# Varying a minibinder against a DUF1507 family protein

The starting design was an 83-residue helical minibinder that lay along a mostly helical surface of its target, a DUF1507 family protein from Ligilactobacillus.

Target sequence: MENFISKQQALAVLQQDAAEICDLLGKQSNILCRTDCPAFEEVADTRLYGFSCEVKFLIRSGLLTTSEGHQLIKELEEKLGNIQERVTPDVGVEWE

Starting binder: SFIRIIRSIIPEFRRLMRILPQNEDEEEIIRRFNRFVDIRQENIQYVEDNMEDNEEDEDALDFLKFFLDTYRFAFDRFLRARQ

All structures and outcomes described here were predicted computationally, and none was tested in the laboratory.

The binder's third helix supplied most of the interface. Its Phe63, Phe66, Phe67, Thr70 and Phe73 rested against the target, while Asp69 and Arg77 formed salt bridges. From the first helix, Arg7 and Arg14 paired with target Asp36 and Glu42, respectively.

All mutations were in the binder. Each variant was compared with the reference, the best design up to that point.

## 1. Positions 74 and 81

The first variant had threonine in place of Ala74 and methionine in place of Ala81, both in the third helix. Ala74 had touched target Thr46, while Ala81 had met target Cys53 and made a backbone hydrogen bond with Arg60.

The ranking was essentially unchanged, so the starting design remained the reference. Thr74 hydrogen-bonded to the backbone of target Thr46 and reached Tyr49 and Gly50, and Met81 added target Lys56. Binder Thr70, however, lost contact with target Val43. Extra contacts did not guarantee a better design.

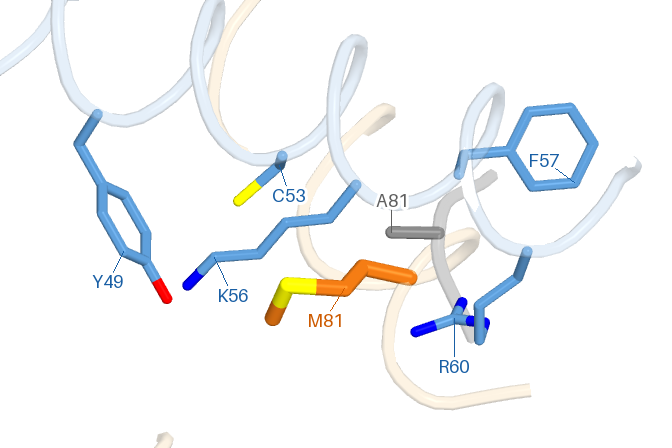
Methionine (orange) in place of Ala81 (gray), with target residues including Cys53, Lys56 and Arg60 in blue. In every panel, a dashed line is a polar contact in that particular model; a bond that most other predictions lack is treated as absent in the text.

## 2. Position 66

Histidine was tried in place of Phe66, whose ring had lain against target Leu24, Gln28 and Val43.

The variant ranked worse and could not be placed reliably on the target. The more polar histidine ring was probably a poor match for this largely hydrophobic patch.

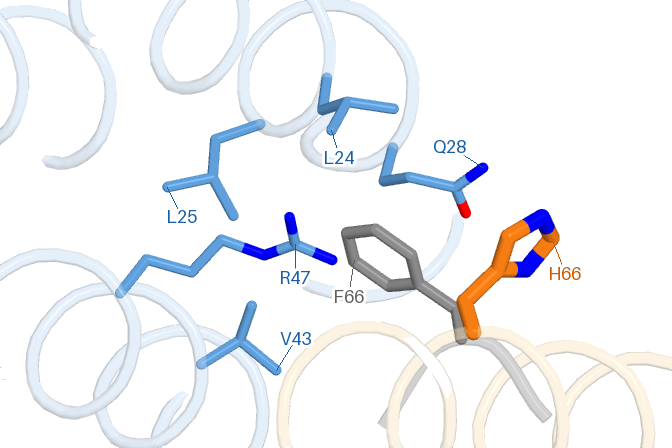
Histidine in place of Phe66, overlaid on the reference pose near target Leu24, Gln28 and Val43.

## 3. Positions 69 and 81

This variant carried leucine in place of Asp69 and arginine in place of Ala81. Asp69 had formed a salt bridge with target Arg47, and Ala81 had sat against target Cys53.

A large predicted loss followed, with no dependable pose. Leucine could not keep the salt bridge, and the new arginine may have been repelled by target Lys56 and Arg60. Either could have been responsible.

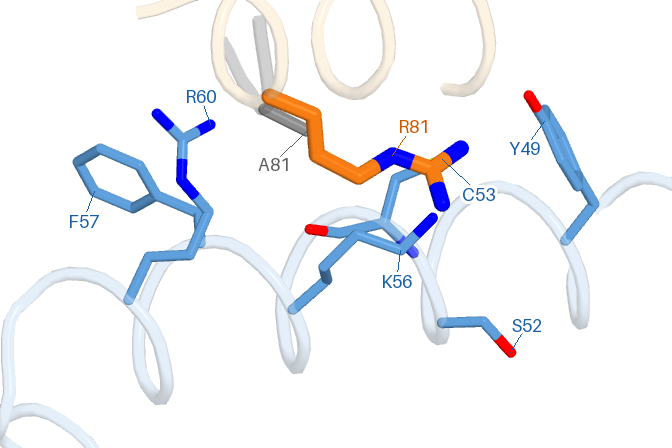
Arginine in place of Ala81, overlaid on the reference pose beside target Cys53, Lys56 and Arg60.

## 4. Positions 7 and 78

Tyrosine went in place of Arg7, the first-helix partner of target Asp36, and isoleucine in place of Phe78, a third-helix residue that had only grazed target Tyr49 and Cys53.

Together they were expected to hurt. The binder's placement became uncertain, and although removing a charge pair was a plausible cause, this variant could not separate the two mutations.

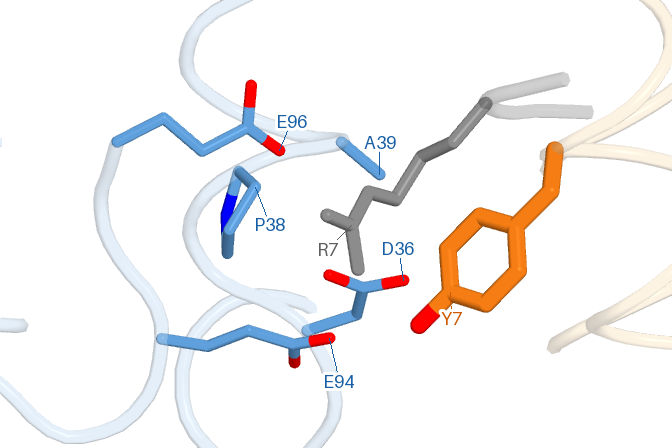
Tyrosine in place of Arg7, overlaid on the reference pose near target Asp36, Pro38 and Ala39.

## 5. Positions 70 and 81

Next came aspartate in place of Thr70 and valine in place of Ala81, the neighbor of target Cys53. Thr70 had occupied the middle of the interface, nestling among target Val43, Thr46 and Arg47 and hydrogen-bonding to that arginine.

The pair ranked far worse and gave no trustworthy pose. Burying a carboxylate strips away its water, a cost that even a nearby arginine may not have repaid. Valine, a poorer helix former than alanine, could also have contributed.

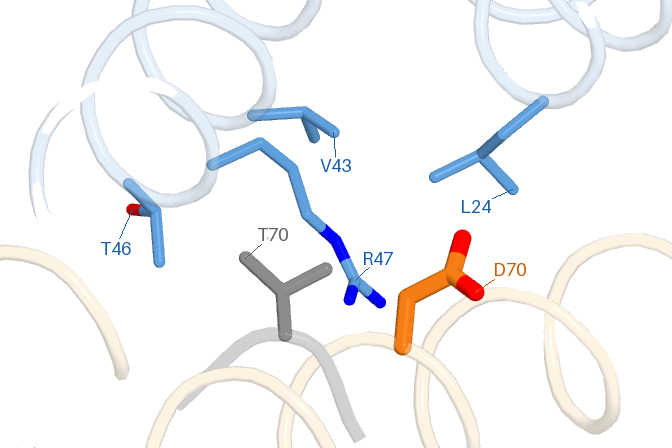
Aspartate in place of Thr70, among target Val43, Thr46 and Arg47.

## 6. Positions 63 and 70

Alanine in place of Phe63 was combined with glutamate in place of Thr70. Phe63 had covered target Leu32 and Ala39, and Thr70 had contacted target Val43, Thr46 and Arg47.

The predicted loss was large, and the binding mode was unresolved. Likely causes were the missing hydrophobic bulk at position 63 and a long, charged side chain in the threonine's snug site.

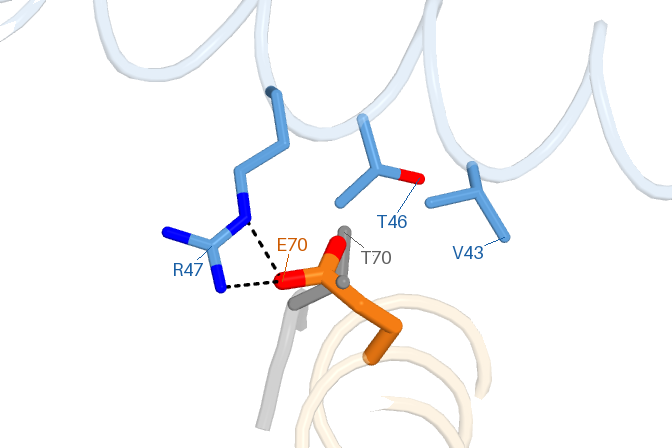
Glutamate in place of Thr70, beside target Val43, Thr46 and Arg47.

## 7. Positions 63 and 70

The same sites received leucine in place of Phe63, which had touched target Leu32 and Ala39, and isoleucine in place of Thr70, the hydrogen-bond partner of target Arg47.

This variant ranked worse, without a reliable pose. Isoleucine shares threonine's branching but lacks its hydroxyl, so the hydrogen bond may have mattered, although an effect of the leucine could not be excluded.

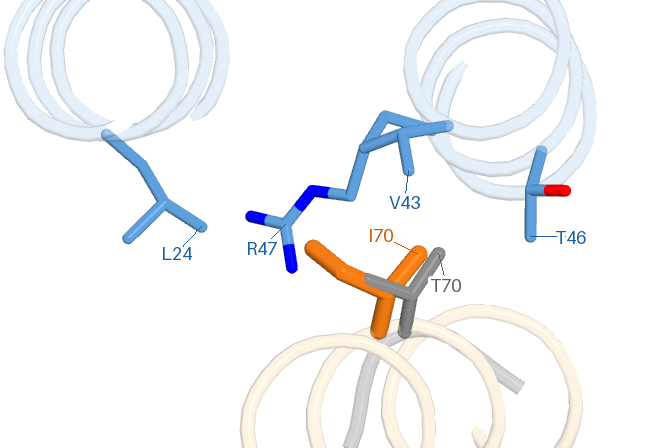
Isoleucine in place of Thr70, with target Leu24, Val43, Thr46 and Arg47.

## 8. Positions 7 and 78

Here phenylalanine stood in place of Arg7 and leucine in place of Phe78. The arginine had paired with target Asp36, while Phe78 had lightly brushed target Tyr49 and Cys53.

The result was a predicted loss, with the complex poorly defined. As in variant 4, a positive charge and the ring at position 78 disappeared together, leaving the cause ambiguous.

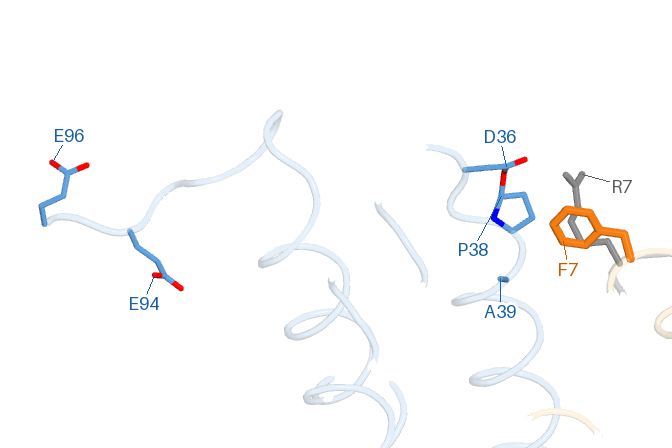
Phenylalanine in place of Arg7, near target Asp36, Pro38 and Ala39.

## 9. Position 78

Isoleucine in place of Phe78 was then tested alone, at the fringe of target Tyr49 and Cys53.

It ranked worse and yielded no clear pose, which such slight target contacts did not explain. Perhaps the ring supported the binder's own fold. Since this mutation was unfavorable by itself, the loss in variant 4 could not simply be blamed on replacing Arg7.

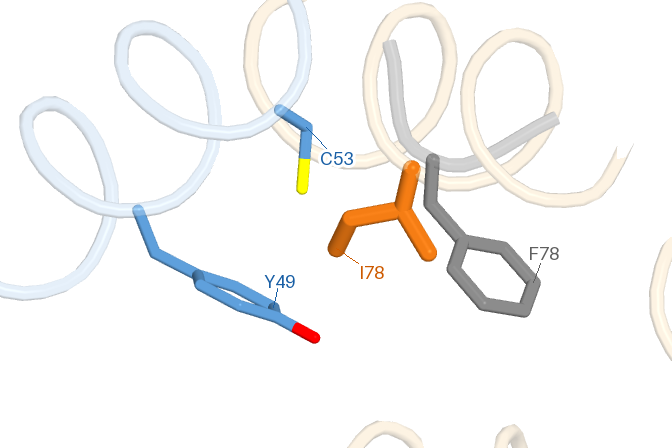
Isoleucine in place of Phe78, next to target Tyr49 and Cys53.

## 10. Position 66

This variant had valine in place of Phe66, the third-helix residue facing target Leu24, Gln28 and Val43.

It ranked far better and became the reference. Valine touched the same target residues, while salt bridges appeared between binder Glu55 and target Arg34 and between binder Arg80 and target Glu54. Considered alongside the histidine result, this suggested that the patch preferred a compact hydrophobic group, which may have let both ends of the helix settle against the target.

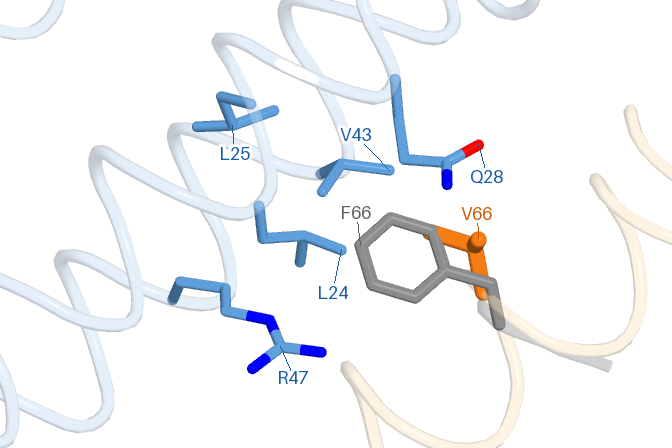
Valine in place of Phe66, facing target Leu24, Gln28 and Val43.

## 11. Positions 62 and 80

The Val66 design received glutamine in place of Asp62 and leucine in place of Arg80. Asp62 had scarcely reached target Ile31, and Arg80 had been paired with target Glu54.

The combination was expected to help and was carried forward. Gln62 hydrogen-bonded to target Gln28 and leaned on Ile31, Leu80 lay against target Glu54 and Phe57, and binder Gln83 gained a backbone hydrogen bond with target Arg60. Glutamine's longer reach, leucine's nonpolar surface or both apparently outweighed the lost salt bridge.

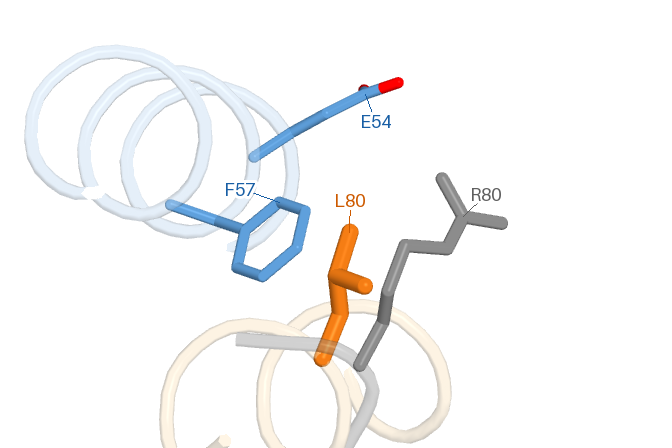
Leucine in place of Arg80, beside target Glu54 and Phe57.

## 12. Positions 14 and 70

Asparagine was introduced in place of both Arg14, which had formed a salt bridge with target Glu42, and Thr70, which had sat among target Val43, Thr46 and Arg47.

This brought a large predicted loss. Asn14 hardly reached target Glu42. Asn70 hydrogen-bonded to target Thr46 and Arg47 but no longer packed against the latter, and binder Phe63 lost target Ala39. The added hydrogen bonding seemingly could not offset the missing charge pair and looser fit.

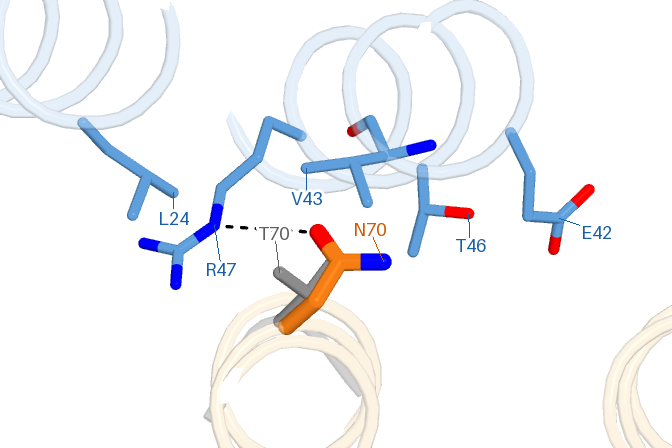
Asparagine in place of Thr70, among target Val43, Thr46 and Arg47.

## 13. Positions 10 and 77

Alanine in place of Ile10 accompanied tyrosine in place of Arg77. Ile10, in the first helix, had touched target Glu42. Arg77 had lain over target Gly50 and formed salt bridges with Asp17 and Glu54.

The variant ranked far worse, and its position on the target was uncertain. Removing the positive charge from that acidic site was probably costly, though shrinking residue 10 may have hurt too.

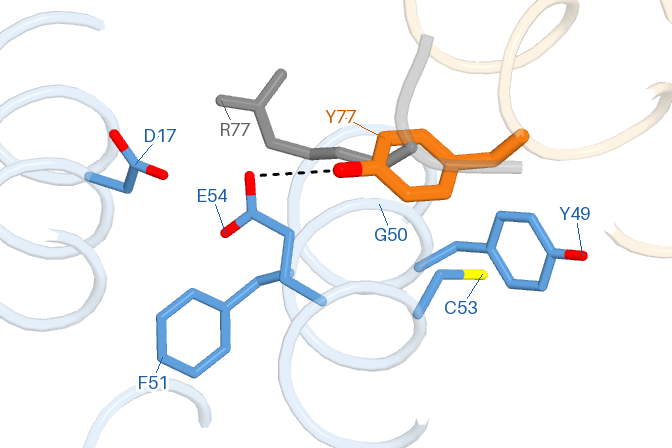
Tyrosine in place of Arg77, near target Asp17, Gly50 and Glu54.

## 14. Position 10

The only mutation here was leucine in place of Ile10, which had rested on target Glu42.

It was expected to hurt. Leu10 touched target Pro38 as well as Glu42, and binder Ile6 and Arg14 gained packing against target Thr35 and Glu42, respectively. However, binder Tyr71 lost its hydrogen bond to target Glu42 and its contact with Thr46. The altered branching may have favored the first helix at the expense of the third.

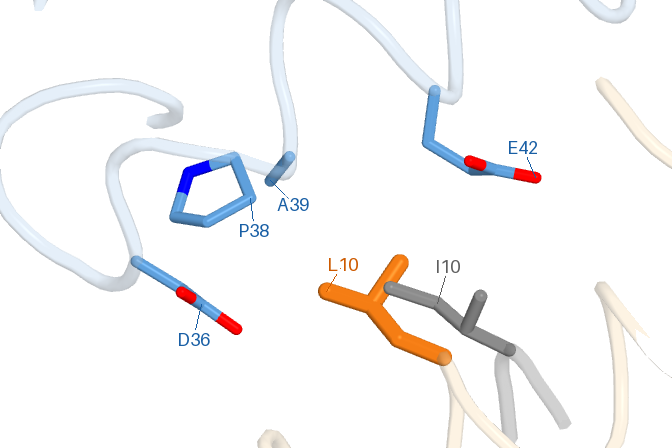
Leucine in place of Ile10, beside target Pro38 and Glu42.

## 15. Positions 63 and 67

This variant placed threonine at the site of Phe63 and leucine in place of Phe67. In the reference, Phe63 had contacted target Leu32, Thr35 and Ala39, and Phe67 had met target Ala39 and Val43.

A predicted gain made this the new reference. Thr63 stayed against target Leu32 and Thr35 and hydrogen-bonded to the latter, while Leu67 touched target Glu42 and Val43. Smaller side chains may have fitted this stretch more comfortably. The earlier losses with alanine and leucine at position 63 did not rule this out, because those variants had also replaced Thr70.

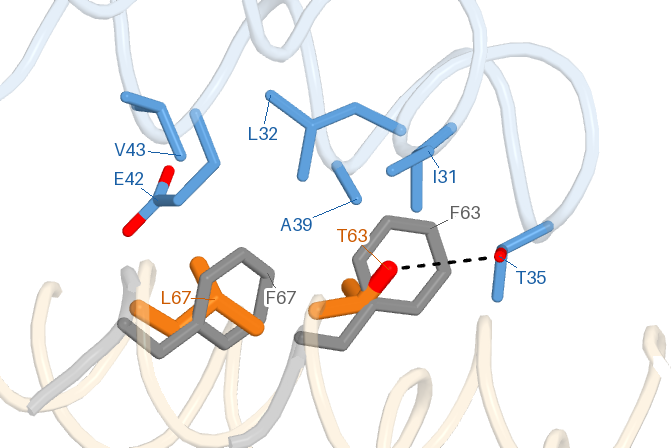
Threonine in place of Phe63 and leucine in place of Phe67, with target Leu32, Thr35, Glu42 and Val43.

## 16. Positions 10 and 23

Tyrosine in place of Ile10 was paired with leucine in place of Asn23. Ile10 by then lay against target Pro38 and Glu42, whereas Asn23, in a loop, had no lasting contact with the target.

The variant ranked better, and both mutations were kept. Tyr10 retained isoleucine's partners, added target Ala39 and hydrogen-bonded to Asp36 in the target's loop. Binder Asp59 gained a backbone hydrogen bond with target Thr35, although binder Leu67 lost target Val43. Leu23 made no consistent contact, so tyrosine, with a reach and hydroxyl that alanine and leucine lacked, was the likelier contributor, though it was never tested alone.

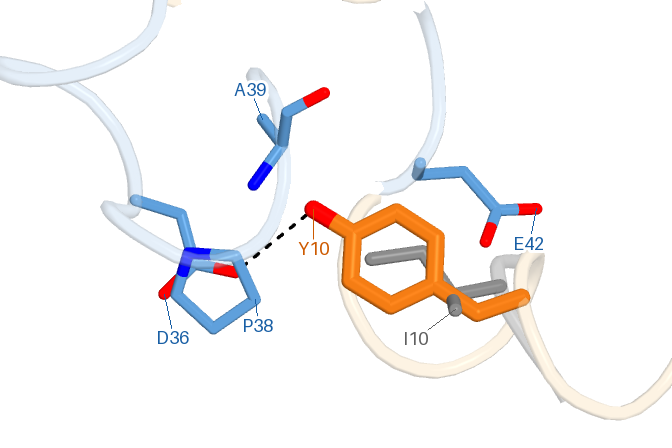
Tyrosine in place of Ile10, with target Asp36, Pro38, Ala39 and Glu42.

## 17. Positions 21 and 81

Arginine went in place of both Pro21 and Ala81. Pro21, in the first helix, had made no persistent target contact, while Ala81 had touched target Cys53 and kept its backbone hydrogen bond with Arg60.

The pair ranked far worse, gave no reliable pose and was dropped. As in variant 3, positive charge near target Lys56 and Arg60 was a possible cause, but replacing the proline could also have altered the binder's shape.

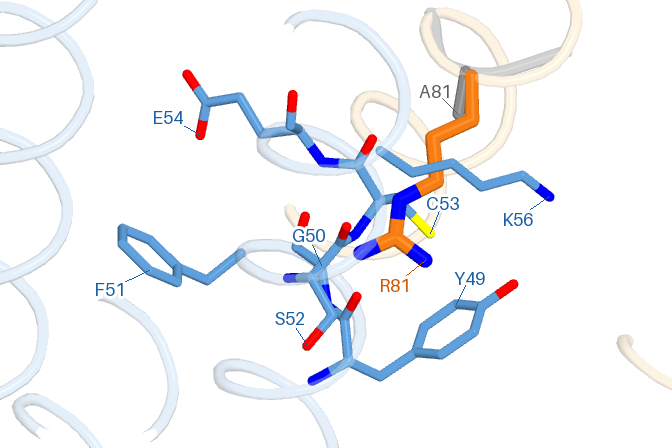
Arginine in place of Ala81, overlaid on the reference pose near target Cys53, Glu54 and Lys56.

## The resulting design and the target's preferences

Variant 16 was the best overall. It ranked far better than the start and had a confidently predicted interface, carrying Tyr10, Leu23, Gln62, Thr63, Val66, Leu67 and Leu80 as its mutations.

Final binder: SFIRIIRSIYPEFRRLMRILPQLEDEEEIIRRFNRFVDIRQENIQYVEDNMEDNEEDEDALQTLKVLLDTYRFAFDRFLLARQ

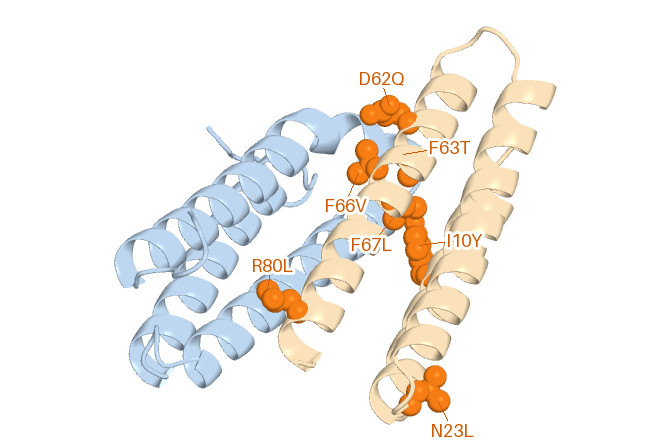
The final complex, with the target in pale blue, the binder in pale orange and side chains that differ from the start as orange spheres.

The predictions favored modest side chains along the middle of the binder's third helix. The clearest case was a small hydrophobic residue at position 66, facing target Leu24 and Val43. Threonine at 63 and leucine at 67 were favored jointly, as were glutamine at 62, reaching target Gln28, and leucine at 80, against target Phe57. On the first helix, the preferred design had tyrosine at 10, spanning the target from Asp36 to Glu42.

The best-ranked designs also kept the small, hydrogen-bonding Thr70, the aromatic Tyr71 and Phe73, and complementary charges: binder Arg7 with target Asp36, binder Arg14 with target Glu42, binder Asp69 with target Arg47, and binder Arg77 with target Asp17 and Glu54.

Single mutations argued against histidine at binder position 66, leucine at 10 and isoleucine at 78. Less conclusively, because the evidence came from paired mutations, the predictions disfavored replacing Thr70, breaking those salt bridges or putting arginine at 81.